# A helical minibinder at the lipoyl loop of a Cydia H protein

A lysine in an exposed loop marks this site, at the position where H proteins of the glycine cleavage system carry their lipoyl arm. The target was the mitochondrial-like glycine cleavage system H protein from Cydia, and the binder a three-helix miniprotein of 65 residues. All structures and outcomes here came from computational prediction, and real binding may differ.

Target sequence: MPHSSYVLCLKYSTGKLFTKKHEWISITNNIGTVGISNYAQEALGEVVYCQLPAVGTELVAGQECAALESVKAASEVYAPVSGTVTEINKEVESSPGLINKSCYGEGWLFRVRLSQTSNFDNLMTHAAYEDLLRNHEEH

Starting binder: EDAEEVLKRFFRYLFRRLRRMGRGESAKRFRRKIRRFRRRMIREIDRGATEREAYDLFLRFLREV

Predicted starting complex, target first:
């Protein structure tokens, strides 16, 4: 059973939670898998390089922890939660375009073990994230 | 070959070189130079730069790094 009660207390069935900066996290057994949303990968265009955090890095929620580069832009990735990096996606590191092809699946970036003090105030459900995107497009 | 495909080849080359450099200070400096070059290239494309002019800018950048 996950030690983070926030993910489970509202019976979220999605498996992915989102930040306002277009990162997603999926948490199972206190391990969060992190990537970027479809909106973010579309806005960025074809990713040609990424720099992922080193395994063992301690992250604070909101900290810049990775970078993605395309032909037209750079995008910083901010940690969705506090924790310790346990794994990086070596396939994304060698073939960054996987992020564009499968941003919610094979194109994950890194995994983090959540700290005991991690909180989820900046995370939203997929439905809330879609509402946020809809309102932004009208801007 | 359109301009976007040409630029993809430029940046794939530059970022492949960056990856080989690792994470040290020289790699950080090179990444900053790549980002400045990208901004310059986008500006020139927006101003109507031809494919030849884009290649010339890329080659000039390579001589400087």

The target presented that lysine, K72, beside V71, with V48, Y49 and Q51 on a nearby strand and the acidic E46, E69, E76 and E93 around them. Binder helix 1 lay across V71, V48 and Y49, while helix 2 directed arginines toward E69 and the lysine's loop. Each variant was made from the working design, the best so far, and compared with it.

## The Q51 edge and the arginines of helix 2

The first variant, R31→L with L59→E, was predicted to leave the stability of the complex about the same. Binder R31 had formed a hydrogen bond to target Q51 and a salt bridge to E69, whereas leucine only grazed E69. Position 59 stayed off the interface. The arginine's polar contacts seemed dispensable, but the starting design was kept.

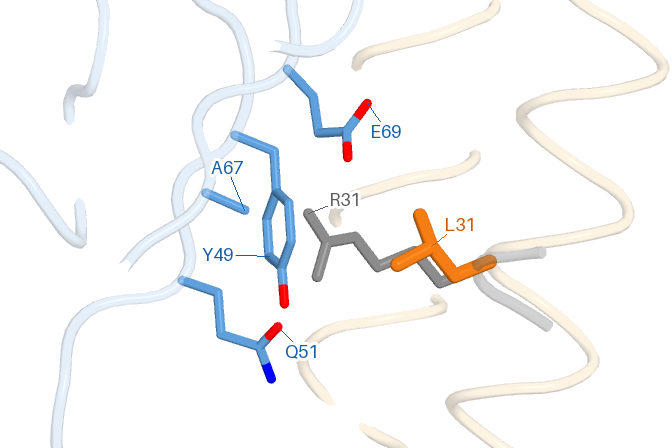
R31→L near target Q51 and E69, with the old side chain gray, the new one orange and target residues blue. Throughout, dashed lines are the polar contacts of just the one model drawn; the text counts only contacts that most of the models share.

R23→L was predicted to destabilize the complex. From the loop after helix 1, R23 had donated a hydrogen bond to the backbone of target L52. Leucine's side chain cannot do that, which may explain why the variant had no reliable placement.

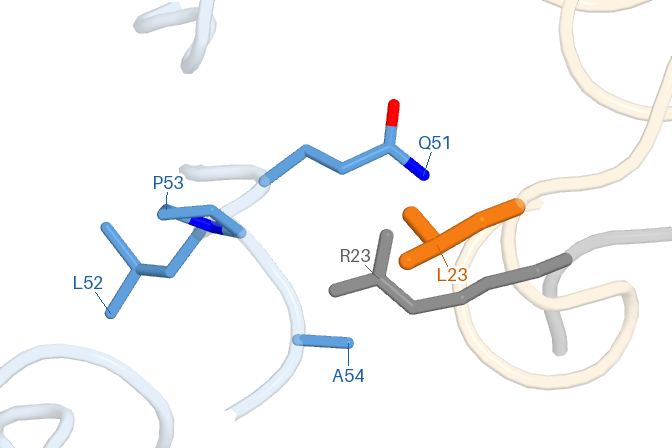
R23→L beside target Q51, L52 and P53.

Combining R31→L, D46→E, R60→E and E64→S made no appreciable difference to predicted stability, and the set was not kept. L31 again just brushed target E69, and the other positions made no lasting contact. Elsewhere, binder K8 and R12 lost their packing against target E46 and V48 respectively, and R35 its salt bridge to E76, at no evident net cost.

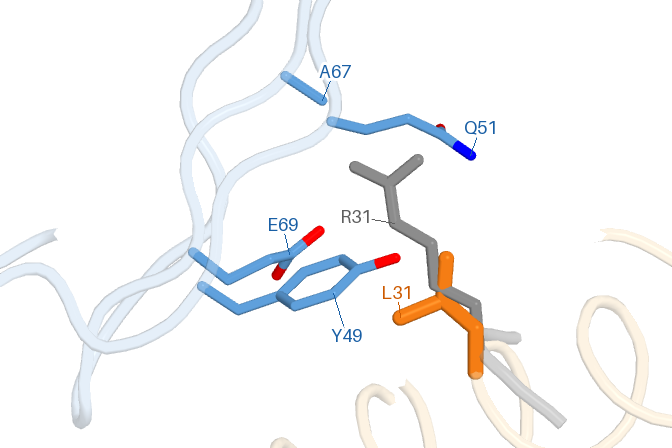
R31→L with target Y49, Q51, A67 and E69.

R23→I with R35→S was predicted to destabilize the complex severely. Besides removing the hydrogen bond to target L52, this took away the arginine that bridged E69 and E76, a job for which serine is too short and lacks the charge. The binder's position became uncertain, and either loss could have contributed.

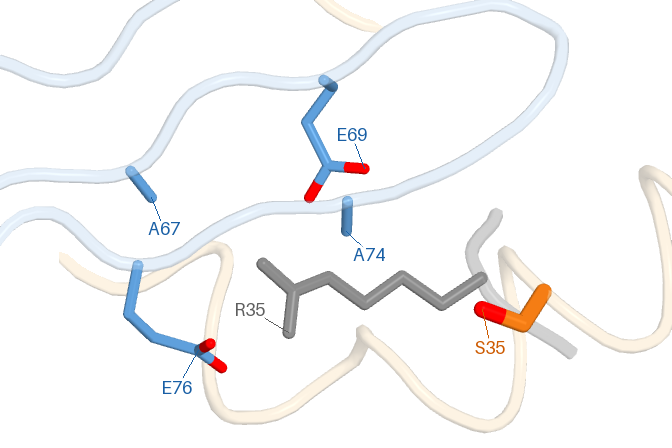
R35→S facing target E69, A74 and E76.

For R31→V with R38→H, the prediction was a large destabilization, with no dependable binding mode. Binder R38 had paired with target E69, hydrogen-bonded to the S70 backbone and lain along V71, K72 and A73. Histidine, shorter and mostly neutral, could hardly do all that. Since R31 had proved replaceable, R38 was the likelier cause, though valine may also have weakened the helix.

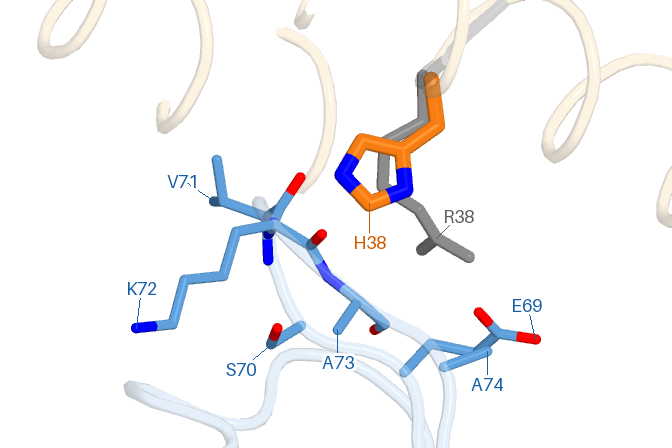
R38→H beside target E69 through A74, with the variant laid onto the earlier design's pose.

Together, E4→M, A27→G, R31→L and A54→L were predicted to stabilize the complex. Methionine gave position 4 a new hydrophobic contact with target V71, and binder R38 extended its packing to A74. L31 only skimmed Q51 and E69, while positions 27 and 54 stayed clear of the target. The added packing was a plausible source of the gain, although no mutation was isolated. All four entered the working design.

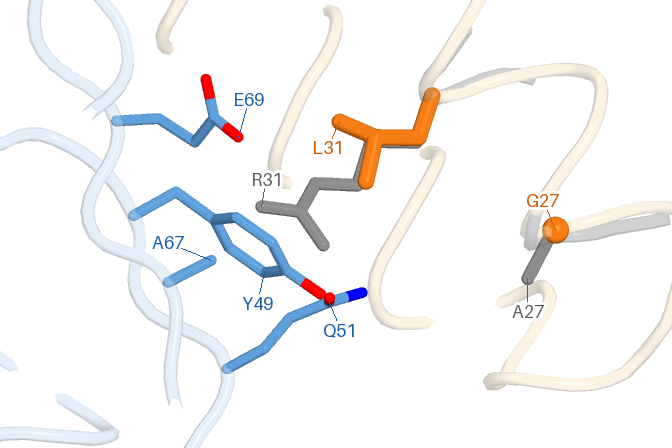
R31→L and A27→G, with target Y49, Q51 and E69.

## Helix 1 against V48 and V71

On its own, R12→V was predicted to stabilize the complex, and it was carried forward. The arginine had formed a salt bridge with target E46 and rested against V48; valine kept only the V48 contact. An exposed salt bridge often earns little against competing water, and a compact nonpolar side chain probably suited V48 better.

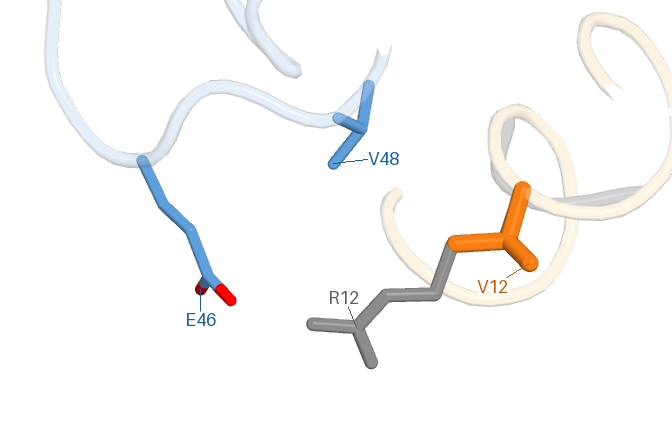
R12→V next to target E46 and V48.

F11→D with V12→E was predicted to destabilize the complex greatly, and the binder could not be placed with confidence. F11 had been in slight contact with target V48 and V71, and V12 had sat against V48. Carboxylates here would face nonpolar side chains on an already acidic surface, presumably a poor exchange for water.

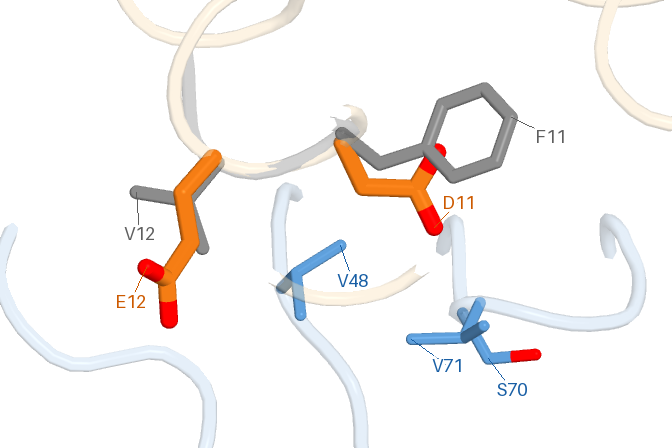
F11→D and V12→E near target V48, S70 and V71, with the variant laid onto the earlier design's pose.

A variant carrying K8→N, F11→L, R38→Q and I42→Y was predicted to be strongly destabilizing. Binder K8 had paired with target E46 and leaned on V71, F11 had grazed V48 and V71, and I42 had covered K72. R38 had tied E69 to the backbone of S70 and A73. Losing both positive charges was a reasonable suspect, but with no trustworthy pose the effects could not be separated.

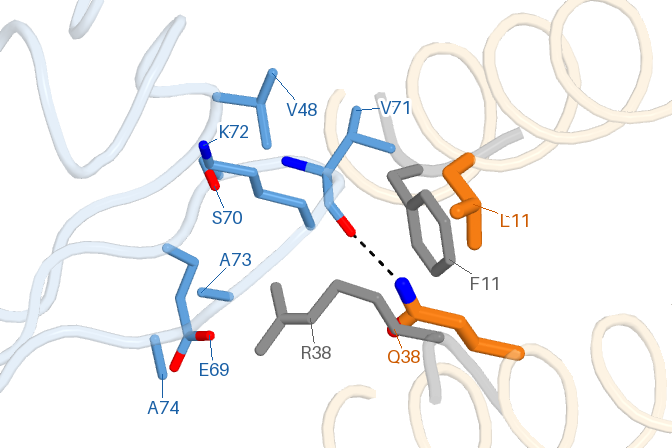
R38→Q and F11→L, with target V48 and the stretch from E69 to A74.

F15→M with R23→W brought a large predicted destabilization and left the binding mode unresolved. The ring of binder F15 had spanned target V48, Y49 and E69, while R23 lay against Q51 and bonded to the L52 backbone. Flexible methionine lacks that flat face, and tryptophan probably could not reproduce arginine's reach.

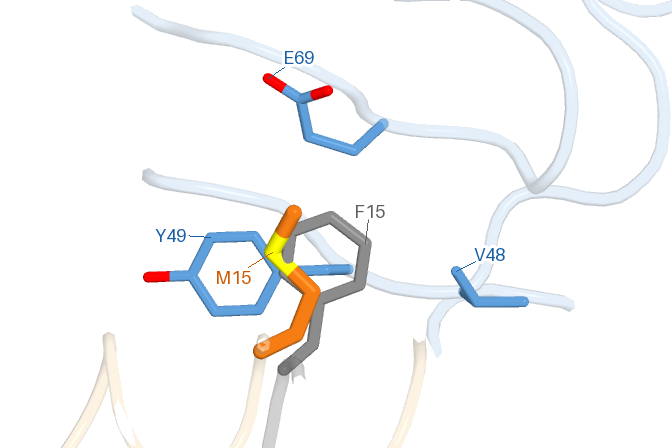
F15→M among target V48, Y49 and E69.

D2→S with F11→L was predicted to stabilize the complex substantially, and became the working design. Where phenylalanine had only brushed target V48 and V71, leucine settled against V71, although binder M4 lost its packing there. Position 2 made no lasting contact in either form. Leucine's fit was the visible explanation, but a contribution from serine at the start of the helix could not be excluded.

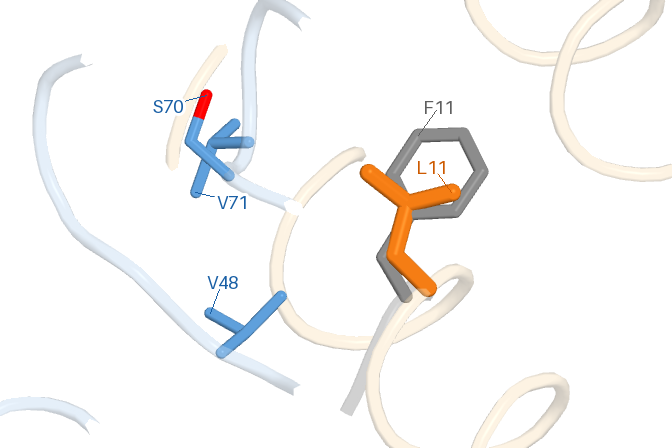
F11→L beside target V48, S70 and V71.

The set L7→F, L11→F, V12→I and R19→K was predicted to destabilize the complex sharply. F7 still met target V71, but F11 only skimmed S70 and V71, and I12 left V48. Binder R19 had stacked against Y49, hydrogen-bonded to the C50 backbone and paired with E93; lysine retained just a faint touch on Y49. The bulkier side chains may have unseated the helix, and charge alone did not preserve the contacts at position 19.

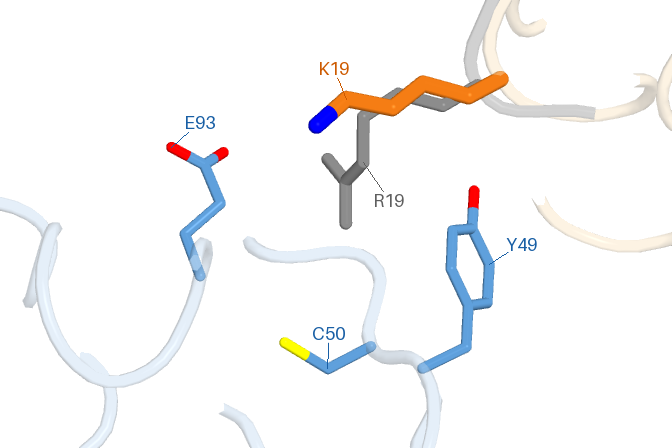
R19→K with target Y49, C50 and E93.

## Around Y49 and E69

M4→F with L18→E was predicted to destabilize the complex. Position 4 remained marginal at target V71. E18 traded leucine's packing against Y49 for hydrogen bonds to Y49 and Q51, and binder R35 gained packing on E69. The new bonds perhaps failed to repay the loss of nonpolar cover and the desolvation of a carboxylate.

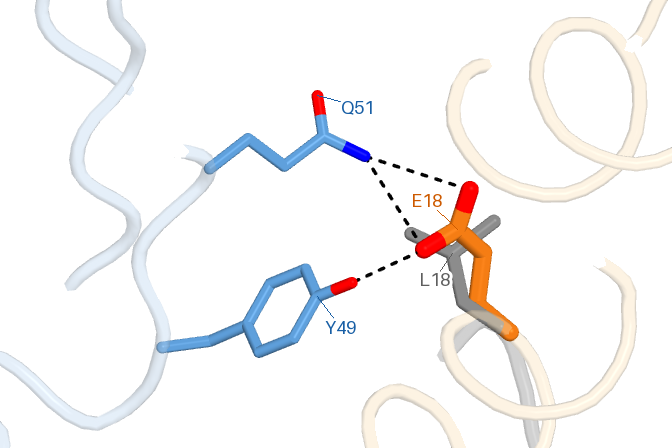
L18→E beside target Y49 and Q51.

With R35→E and R38→H, the predicted destabilization was severe and no reliable pose emerged. Both binder arginines had engaged target E69, with R35 also reaching E76 and A74, and R38 lining the lysine's loop. The variant removed those positive charges and set an acid opposite acids, making repulsion a likely contributor.

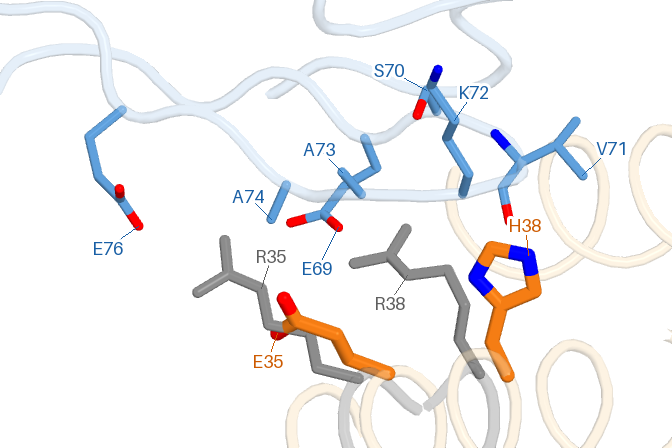
R35→E and R38→H near target E69, K72 and E76, with the variant laid onto the earlier design's pose.

F15→R alone was predicted to destabilize the complex markedly. Arginine hydrogen-bonded to the backbone of target V48 and still lay against Y49, but phenylalanine's packing on V48 and E69 was gone, and binder R19 slipped off Y49. Even on this acidic target, the position appeared to need a broad nonpolar face more than a charge.

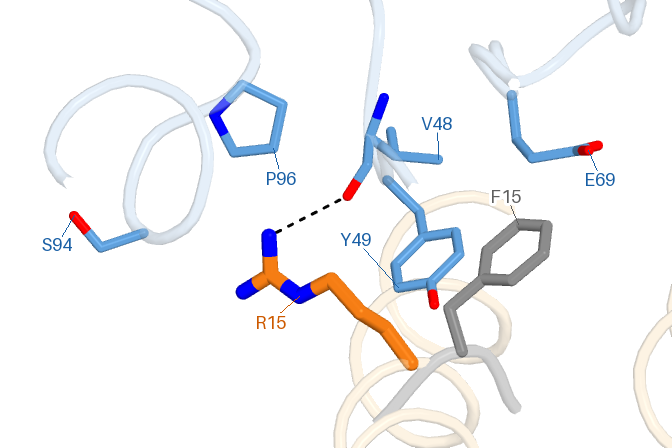
F15→R among target V48, Y49 and E69.

F15→L was also predicted to destabilize the complex, though less severely. Leucine kept the contacts with target Y49 and E69 but lost V48. This suggested that hydrophobicity did part of the job and the ring's breadth the rest.

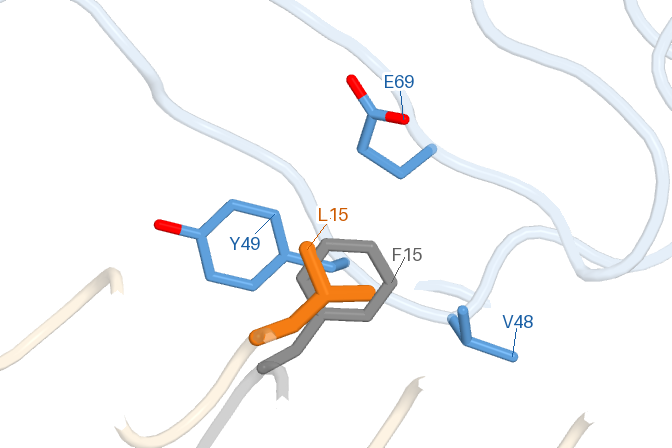
F15→L against target V48, Y49 and E69.

## The chain ends and the flanks at E93 and K72

E1→P with V65→I left predicted stability essentially unchanged and was not adopted. Neither end of the binder made lasting contact with the target, before or after.

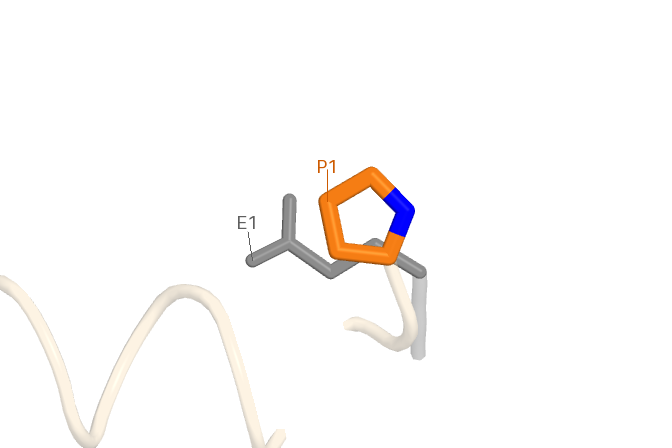
E1→P, with no target residue close enough to be drawn.

Taken together, L7→F, L11→I, R19→H and I42→A were predicted to destabilize the complex heavily. I11 maintained the packing against target V71, but F7 only grazed it. H19 lost the C50 backbone bond and hardly reached Y49 or E93, and alanine no longer met K72. Contacts thinned on both helices, so the loss may have been shared.

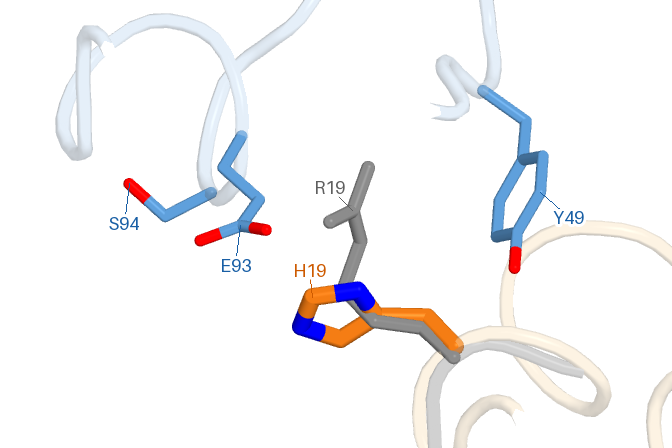
R19→H near target Y49, E93 and S94, with the old binder laid onto the new pose.

R19→E with I42→F was predicted to destabilize the complex. F42 preserved the contact with target K72, and E19 still rested on Y49, but the C50 backbone bond and the E93 salt bridge disappeared. Those losses seemed the likelier cause, as every replacement of binder R19 had shed them, though always alongside other mutations.

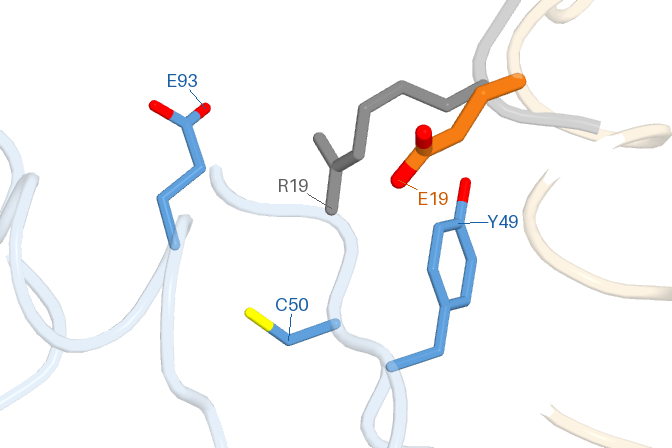
R19→E with target Y49, C50 and E93.

## What the target wants from a binder

The best design carried D2→S, E4→M, F11→L, R12→V, A27→G, R31→L and A54→L. It had a confidently modelled interface and was predicted to form a far more stable complex than the starting binder.

Final binder: ESAMEVLKRFLVYLFRRLRRMGRGESGKRFLRKIRRFRRRMIREIDRGATERELYDLFLRFLREV

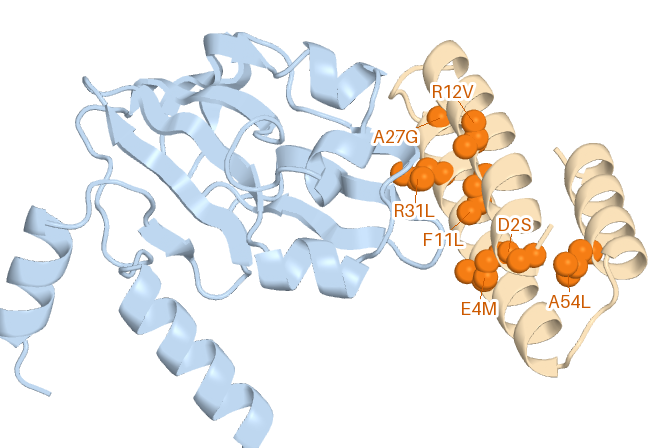
The whole final complex, with the target pale blue, the binder pale orange and side chains that differ from the start as orange spheres.

The predictions favored a nonpolar stripe along binder helix 1: L7 and L11 against target V71, a compact V12 against V48, an aromatic F15 across V48, Y49 and E69, and L18 on Y49. On helix 2, I42 covered target K72. Single mutations supported V12 and F15 most directly.

Around that stripe, they favored arginines that also gripped the target's backbone or bridged its acids: R19 at C50 and E93, R23 at L52, R35 at E69 and E76, and R38 at E69 and the lysine's loop. Binder K8 paired with target E46, while the original arginines at positions 12 and 31 were expendable.

The changes to avoid, judged mostly from combined mutations, were acids on the nonpolar stripe or opposite the target's glutamates, phenylalanine at binder positions 7 and 11, and replacement of the anchoring arginines. Nor did new hydrogen bonds appear to make up for lost packing around target V48 and Y49.